The target is a YcfA family protein from Cyanobacteriota, possibly a single domain of it. The binding site spans its N-terminal tail, the helix that follows, and a second helix near the C-terminus.

Target sequence: MPRKIREFKAEIAREGFVYLPKRGKGSHERWQHPLIKKTLTISGKDGDDVPFYLEKQLTKLLIELQQLRENQE

The binder is an antibody Fv, with residues numbered sequentially along VH and VL.

Starting sequence: VH: QVQLQQPGTELVKPGASVKLSCKASGYTFILYYMHWVKQRPGQGLEWIGHILPLTGNINYNEKFKRMATLTVDKSSSTAYMQLSSLTSEDSAVYYCARRELTGPVKMDYWGQGTSVTVSS VL: EIQMTQTTSSLSASLGDRVTISCRASQDVSDDLNWYQQKPDGTVKLLIYYADNLESGVPSRFSGSGSGTDYSLTISNLEQEDIATYFCQQHTVDPVTFGGGTKLEIK

Computed backbone of the complex, before any changes:
């Protein structure tokens, strides 16, 4: 059973992703971690299920982020 | 066969610190948040915080932020919680519980708990 | 912080009974509500997640219901092994909070 979009957004905010301001009335939200030049694009309402591909993207980005931090040491 | 192994008891003097362990096995340790929960005798459950071993990111309940410190050792798949400046109010059972990084938000497996007694 | 209230702290019932345990949130938790069972030996087990989803391996006599601020756990056909304390837990807003628990005893 997937988690909800609102829960996914709360988690990525805790992990340091920031919401990028919209330029219009689009339903998609863009979130970016300041150390990575990649974005997560989130579509759907806060009560919708998170699609599996978005969970896979988050996992990949968190692994990449951790590798970046270890190399900066 | 998921396991979260916690020591059964810890006896501690007032004002001292204790470091509680939670050794994980049977799953991919770094892909699960580790939560910590306090239960005083005959009382309900209080959430202390969680840590994601993958990133080291920690989220504390503000109530516990000044006395609890969460860490992990990825090489031994062990989560730790250090409790400092203990008083009798801190005598409780302390649980670790995991939550998958992805998927539904649920603490789907709990350790057996460590009973901490603070007495002179 | 969201306060979770289980008004009934102790409940007695007979084997075979249908038992309902209530949980009320101080504000809407949007079905972000889980139920846990704590056996007398301290063992804690997840029963229900997102208000009404049965965790794998949990007997089908357990069910959850409710929405908004009012939630319930129902045990149909009560068995001896159901002697435990039951906690609701919200995860909509940090900090995660639990109800005070409802201790279930067999008459």
């Amino acid at each position: 059973m997937p988690r909800k979009i609102r829960e996914f957004k709360a988690e990525i905010a805790r992990e340091g992703f920031v919401y990028l301001p919209k330029r219009g009335k689009g339903s998609h939200e863009r979130w970016q971690h300041p150390l990575i030049k990649k974005t997560l694009t989130i579509s759907g309402k806060d009560g919708d299920d998170v699609p599996f591909y978005l969970e896979k993207q988050l996992t990949k980005l968190l692994i990449e982020l951790q590798q970046l931090r270890e190399n900066q040491e | 066969q998921v396991q979260l192994q916690q020591p059964g008891t810890e006896l501690v003097k007032p004002g001292a610190s204790v470091k509680l362990s939670c050794k994980a096995s049977g799953y991919t340790f770094i892909l699960y948040y580790m939560h910590w929960v306090k239960q005083r005798p005959g009382q309900g459950l209080e959430w202390i915080g969680h840590i994601l071993p993958l990133t080291g990111n920690i989220n504390y309940n503000e109530k516990f932020k000044r006395m609890a410190t969460l860490t992990v050792d990825k090489s031994s798949s062990t989560a730790y919680m250090q409790l400092s400046s203990l008083t009798s109010e801190d005598s409780a059972v302390y649980y670790c519980a995991r939550r998958e990084l992805t998927g539904p938000v649920k603490m789907d497996y709990w350790g057996q708990g460590t009973s901490v007694t603070v007495s002179s | 912080e969201i306060q979770m209230t289980q008004t009934t702290s102790s409940l007695s019932a007979s084997l075979g009974d249908r038992v309902t345990i209530s949980c009320r949130a101080s504000q809407d938790v949007s079905d972000d509500l889980n139920w846990y069972q704590q056996k007398p030996d301290g063992t804690v087990k997840l029963l229900i997640y997102y208000a009404d989803n049965l965790e794998s391996g949990v007997p089908s006599r357990f069910s959850g219901s409710g929405s908004g601020t009012d939630y319930s756990l129902t045990i149909s056909n009560l068995e001896q092994e159901d002697i435990a304390t039951y906690f609701c837990q919200q995860h909509t807003v940090d900090p995660v909070t639990f109800g005070g628990g409802t201790k279930l005893e067999i008459k």

Every structure and binding effect described here comes from prediction rather than laboratory measurement. Each mutant is compared with the parent sequence, the best design so far, and its replacements carry forward only where stated.

The backbone of VL S30, in CDR-L1, hydrogen-bonds to target R6. How would you characterise the impact of S to A at position 30 on the bound state?

Result: The bound state is predicted to be destabilised, and the mutant cannot be placed reliably on the target. Alanine keeps the same backbone, so the known contact does not explain the loss.

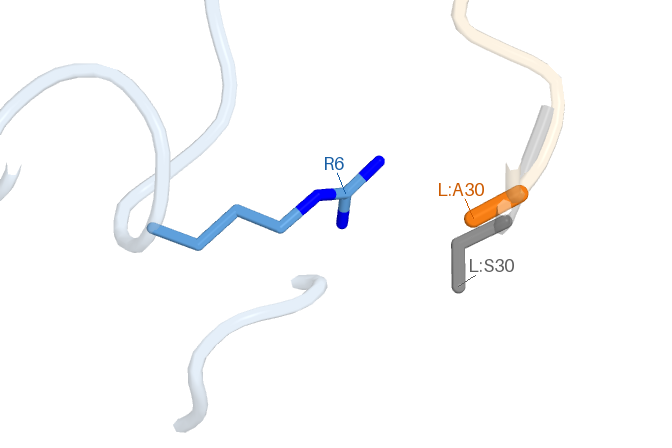
S to A at VL position 30 beside target R6, with the old side chain gray, the new one orange and target residues blue. Each close-up shows one of several predicted models, with close polar atoms joined by dashes; the text counts only contacts that most of the models share.

VH R99, in CDR-H3, forms a salt bridge with target E11 but lies near the like charges of target R3 and R14. Would R to N at position 99 hurt how this binder sticks?

Result: Yes, it's predicted to hurt, and the binding arrangement becomes uncertain. Asparagine is short and neutral, so losing the salt bridge probably costs more than relieving the repulsion saves.

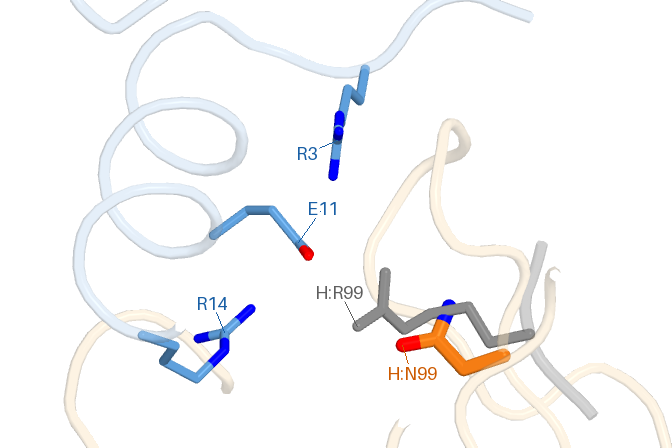
R to N at VH position 99, with target R3, E11 and R14.

VH V105, in CDR-H3, only grazes target R3 and E7. Quick check on V to Y at position 105: gain, loss, or wash?

Result: A large predicted gain, and this mutant becomes the parent sequence. The tyrosine itself just brushes E7, while VL Y50 shifts from E7 to rest against target K4 and hydrogen-bond to target R6. Direct contact explains little, so the ring may work by bracing the surrounding loops.

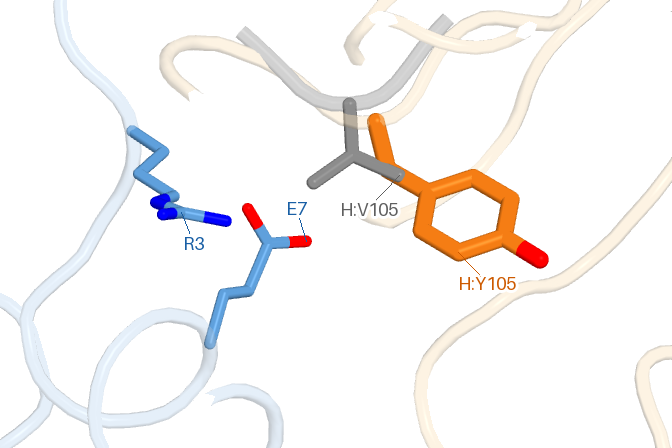
V to Y at VH position 105, with target R3 and E7.

VH L101, in CDR-H3, lies against target L62 and makes a backbone hydrogen bond to target R3. What does L to V at position 101 do to the bound state?

Result: It is strongly destabilised in the prediction. The backbone bond survives, but the L62 contact disappears, and new contacts from VH L54 and VL Y50 do not compensate. Valine is probably too short to reach this hydrophobic patch.

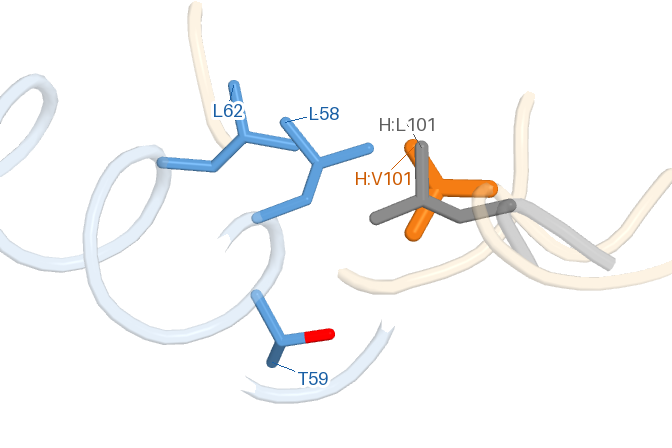
L to V at VH position 101, with target L58, T59 and L62.

VH Y33, in CDR-H1, both rests against and hydrogen-bonds to target E11 and E15. Would Y to H at position 33 hurt binding?

Result: No, the prediction shows no real effect. Histidine packs less but still bonds to both glutamates, suggesting that hydrogen bonding is the main job here. VL Y50 trades its R6 bond for bonds to target K4 and E7, at no apparent cost.

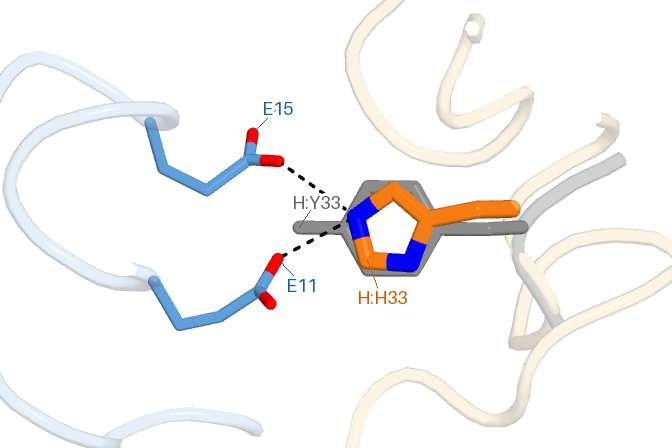
Y to H at VH position 33, with target E11 and E15.

VH P104, in CDR-H3, sits against target M1 and P2, while VL T92, in CDR-L3, has no lasting target contact. Take P to A at position 104 with T to R at position 92: gain, loss, or wash?

Result: A predicted wash. A104 exchanges the packing for a backbone-to-backbone hydrogen bond with M1, and R92 brings positive charge near target R6. Both may be harmless, or their effects may cancel.

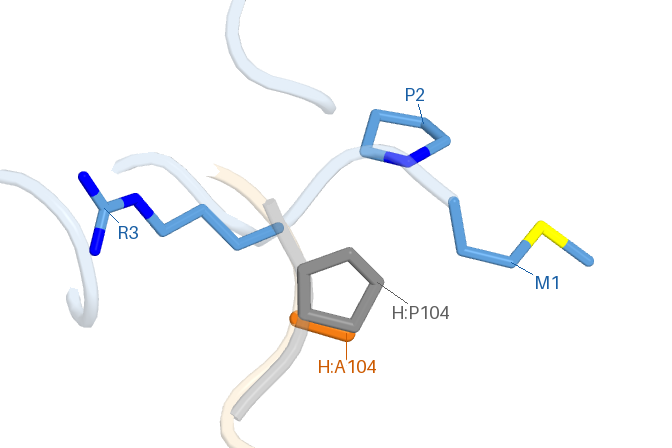
P to A at VH position 104, with target M1, P2 and R3.

VL D94, in CDR-L3, forms a salt bridge with target R14. How does D to E at position 94 affect the bound state?

Result: The model destabilises it sharply. Glutamate keeps the salt bridge and even adds packing against R14, so the contacts do not account for this. The longer, more flexible side chain may fit the available space poorly.

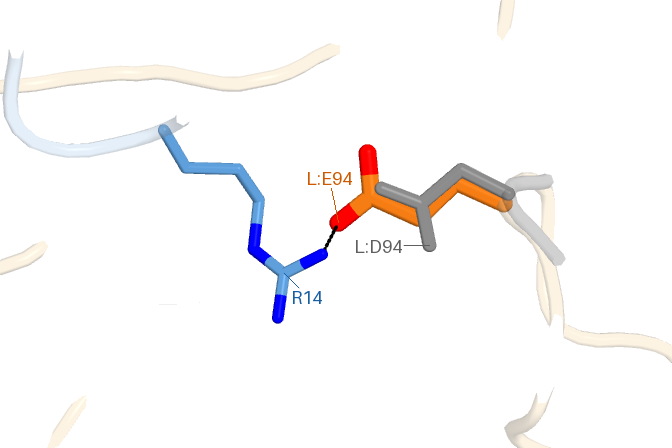
D to E at VL position 94, with target R14.

VH Y105 makes only glancing contact with target E7. Would Y to N at position 105 weaken the binder's hold?

Result: Yes, it's predicted to hurt badly. Asparagine also skims E7, VH T55 gains packing against target E15, and VL Y50 loses its R6 bond. Since that bond is dispensable in the H33 mutant, the likelier cause is the missing aromatic bulk, which valine also lacks.

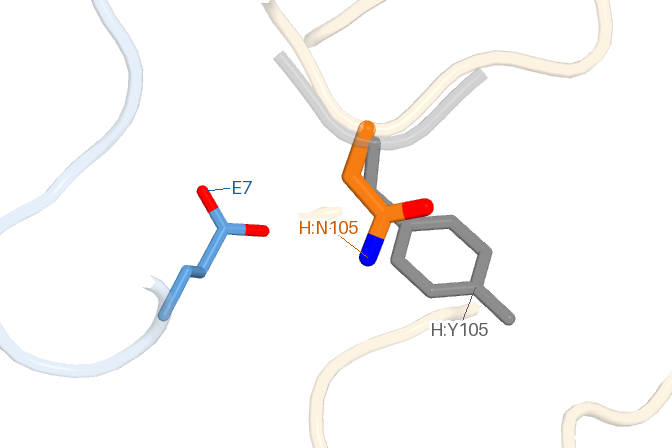
Y to N at VH position 105, with target E7.

VL D32, in CDR-L1, pairs with target R6 while lying near the like charge of target E7. VL Y50, in CDR-L2, contacts target K4 and hydrogen-bonds to R6. Are D to W at position 32 and Y to W at position 50 together a gain, loss, or wash?

Result: A heavy predicted loss, with no dependable placement on the target. The tryptophans remove a charge and a hydroxyl and may crowd this polar area, though their separate effects are unknown.

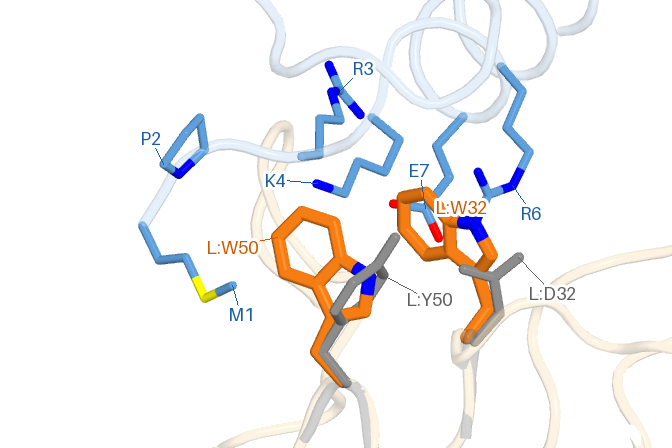
D to W at VL position 32 and Y to W at VL position 50, overlaid on the parent's pose, with target M1 to K4, R6 and E7.

VH L52, in CDR-H2, leans on target E15, and VH L101 contacts target L62 and R3. How would you characterise the impact of L to I at position 52 with L to N at position 101?

Result: The bound state is predicted to be greatly destabilised, and its geometry is unresolved. Polar asparagine is a poor partner for L62, which fits the valine result, but the differently branched isoleucine could also contribute.

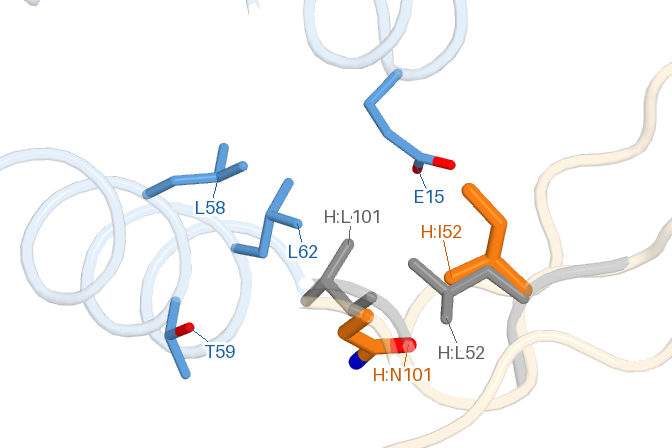
L to I at VH position 52 and L to N at VH position 101, overlaid on the parent's pose, with target E15, L58, T59 and L62.

VL Y49, a framework residue, rests against target M1. Would Y to F at position 49 hurt how the binder sticks?

Result: No, it is expected to make little difference. Phenylalanine keeps the M1 contact, so the hydroxyl appears unnecessary. Neighbouring VL Y50 switches from target R6 to E7.

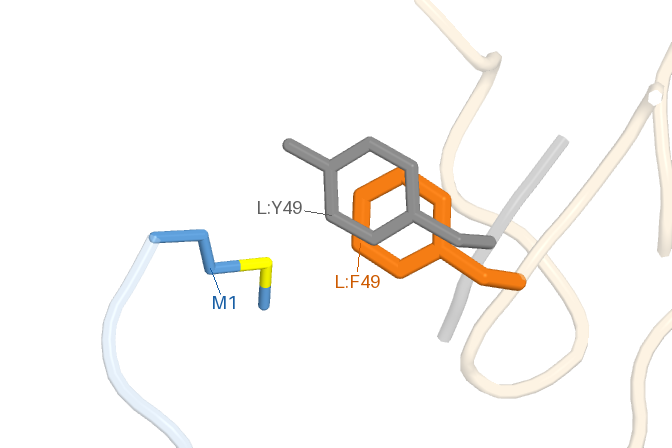
Y to F at VL position 49, with target M1.

VH R99 bridges to target E11, and VH P104 lies against target M1 and P2. Consider R to W at position 99 with P to S at position 104: gain, loss, or wash?

Result: A large predicted loss, and the model finds no convincing way to seat the mutant. Like asparagine, tryptophan cannot form the E11 salt bridge. Serine may also loosen the loop, so the blame cannot be divided.

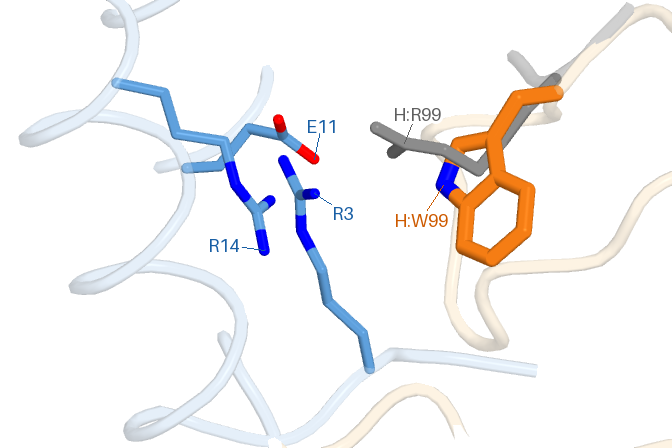
R to W at VH position 99, overlaid on the parent's pose, with target R3, E11 and R14.

VH T55, in CDR-H2, hydrogen-bonds to target E15 and touches target L62, while VL T92 has no steady partner. What happens to the bound state with T to S at position 55 and T to R at position 92?

Result: It is predicted to be stabilised, and both replacements enter the parent sequence. S55 keeps the E15 bond, gives up L62 and gains a backbone hydrogen bond to target R69. R92 again sits near target R6. Losing a methyl group may let CDR-H2 settle closer, but neither replacement is tested alone.

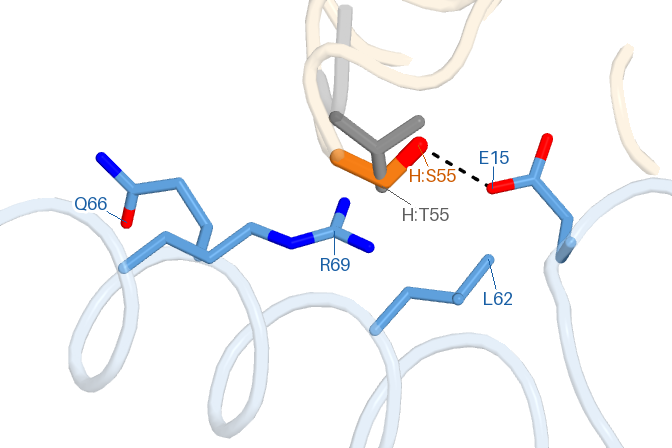
T to S at VH position 55, with target E15, L62, Q66 and R69.

VL S30 bonds to target R6 through its backbone, and VL N53, in CDR-L2, lies against target M1. Would S to E at position 30 with N to S at position 53 hurt binding?

Result: Yes, the pair is predicted to hurt. E30 keeps the backbone bond and adds packing and a salt bridge with R6, and VH N59 now touches target R14, but S53 nearly loses M1. That lost contact may outweigh the additions, or position 30 may prefer serine, as the alanine mutant suggests.

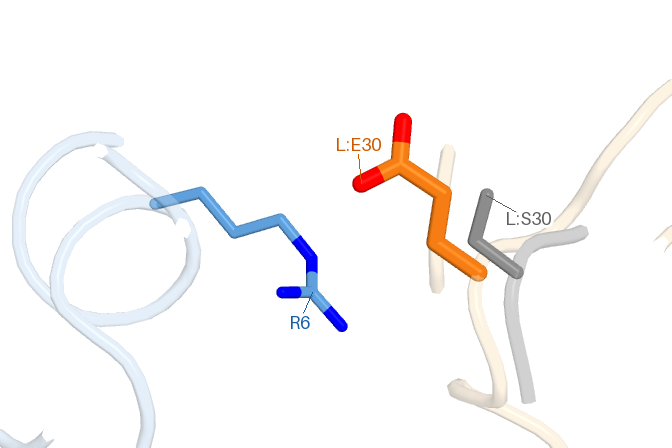
S to E at VL position 30, with target R6.

VH G103, in CDR-H3, lightly brushes target R3 and E55. VL Y50 contacts target M1 and K4 and bonds to R6. Quick check on G to Y at position 103 with Y to W at position 50: gain, loss, or wash?

Result: A steep predicted loss, leaving the mutant's placement in doubt. A ring may not fit where glycine sits, and tryptophan may crowd the target's tail. Both mutants carrying W50 fare badly, but neither isolates it.

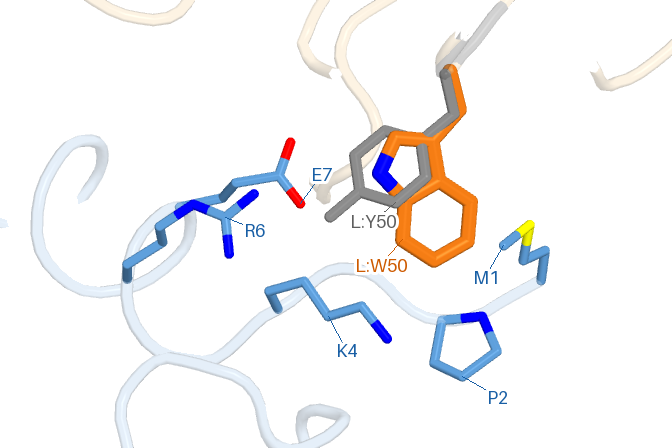
Y to W at VL position 50, overlaid on the parent's pose, with target M1, P2, K4, R6 and E7.

VH T102, in CDR-H3, sits against target E55. How does T to K at position 102 alter the bound state?

Result: The prediction destabilises it. Lysine touches E55 without forming a salt bridge, and a new backbone bond from VH Y105 to target E7 does not offset the loss. The added charge may sit uncomfortably near target R3.

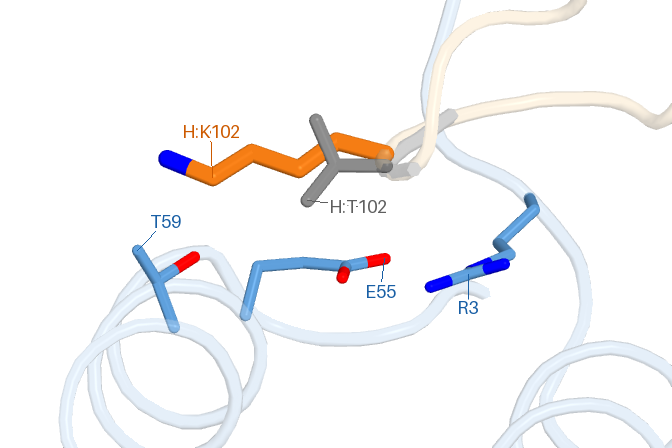
T to K at VH position 102, with target R3, E55 and T59.

VH N57, in CDR-H2, hydrogen-bonds to the backbone of target R14 and rests against target E15. VH E100, in CDR-H3, has no persistent target contact. Would N to T at position 57 with E to K at position 100 hurt binding?

Result: No, they are predicted to help, and both join the parent sequence. T57 keeps the packing and redirects its hydrogen bond to E15, a good acceptor for a hydroxyl. K100 still has no steady partner, though the charge reversal could act at a distance. The credit belongs to the pair.

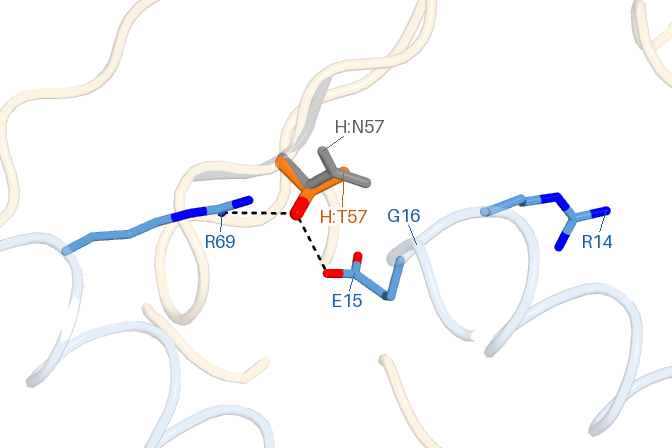
N to T at VH position 57, with target R14, E15, G16 and R69.

VH H50, in CDR-H2, just grazes target R14, while VL D32 pairs with target R6 close to E7. Take H to D at position 50 with D to K at position 32: gain, loss, or wash?

Result: A large predicted loss. D50 gains a salt bridge with R14, but K32 gives up the one with R6 and merely lies against E7. CDR-H3 also loses the VH G103 bond to target E55 and the VH P104 contact with target M1. Removing D32 is a plausible cause, though it is never tested alone.

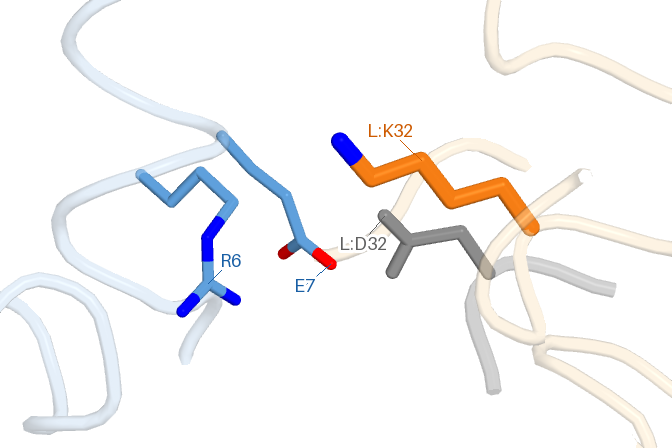
D to K at VL position 32, with target R6 and E7.

The best design overall carries Y105, S55, T57 and K100 in VH and R92 in VL. It is predicted to bind far better than the starting design, with a confidently modelled interface.

Final sequence: VH: QVQLQQPGTELVKPGASVKLSCKASGYTFILYYMHWVKQRPGQGLEWIGHILPLSGTINYNEKFKRMATLTVDKSSSTAYMQLSSLTSEDSAVYYCARRKLTGPYKMDYWGQGTSVTVSS VL: EIQMTQTTSSLSASLGDRVTISCRASQDVSDDLNWYQQKPDGTVKLLIYYADNLESGVPSRFSGSGSGTDYSLTISNLEQEDIATYFCQQHRVDPVTFGGGTKLEIK

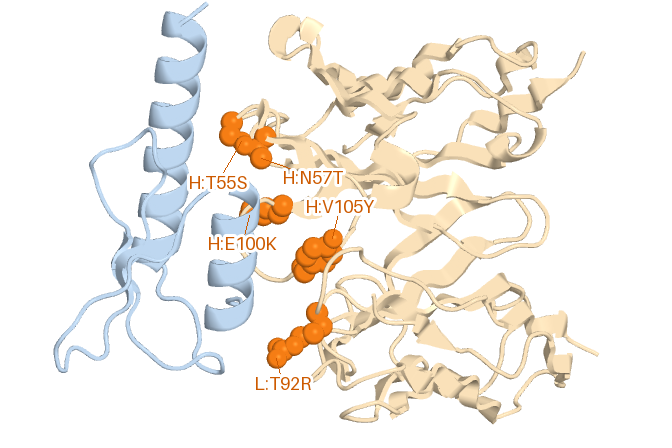
The final complex, with the target pale blue, the binder pale orange and side chains that differ from the start as orange spheres.

For this target, the predictions favor matched charges along the first helix: VH R99 for target E11, VL D94 for target R14 and probably VL D32 for target R6. They also favor hydrogen-bond donors around target E11 and E15, with tyrosine or histidine at VH 33 and small hydroxyl side chains at VH 55 and 57.

On the second helix, target L62 is best met by leucine at VH 101, with VH L54 alongside and VH K74 pairing with target E70. VH P104, VL Y50 and VL N53 cover the N-terminal tail, and either tyrosine or phenylalanine serves at VL 49. Tyrosine at VH 105 gives the largest predicted gain despite hardly contacting the target.

The predictions argue against shortening VH L101, lengthening VL D94, replacing VH R99 or VL S30, and putting lysine at VH 102. Large rings at VL 32, VL 50 and VH 103 are suspect, although they appear only in paired replacements. An extra salt bridge is no guarantee of a predicted gain when existing contacts are lost along with it.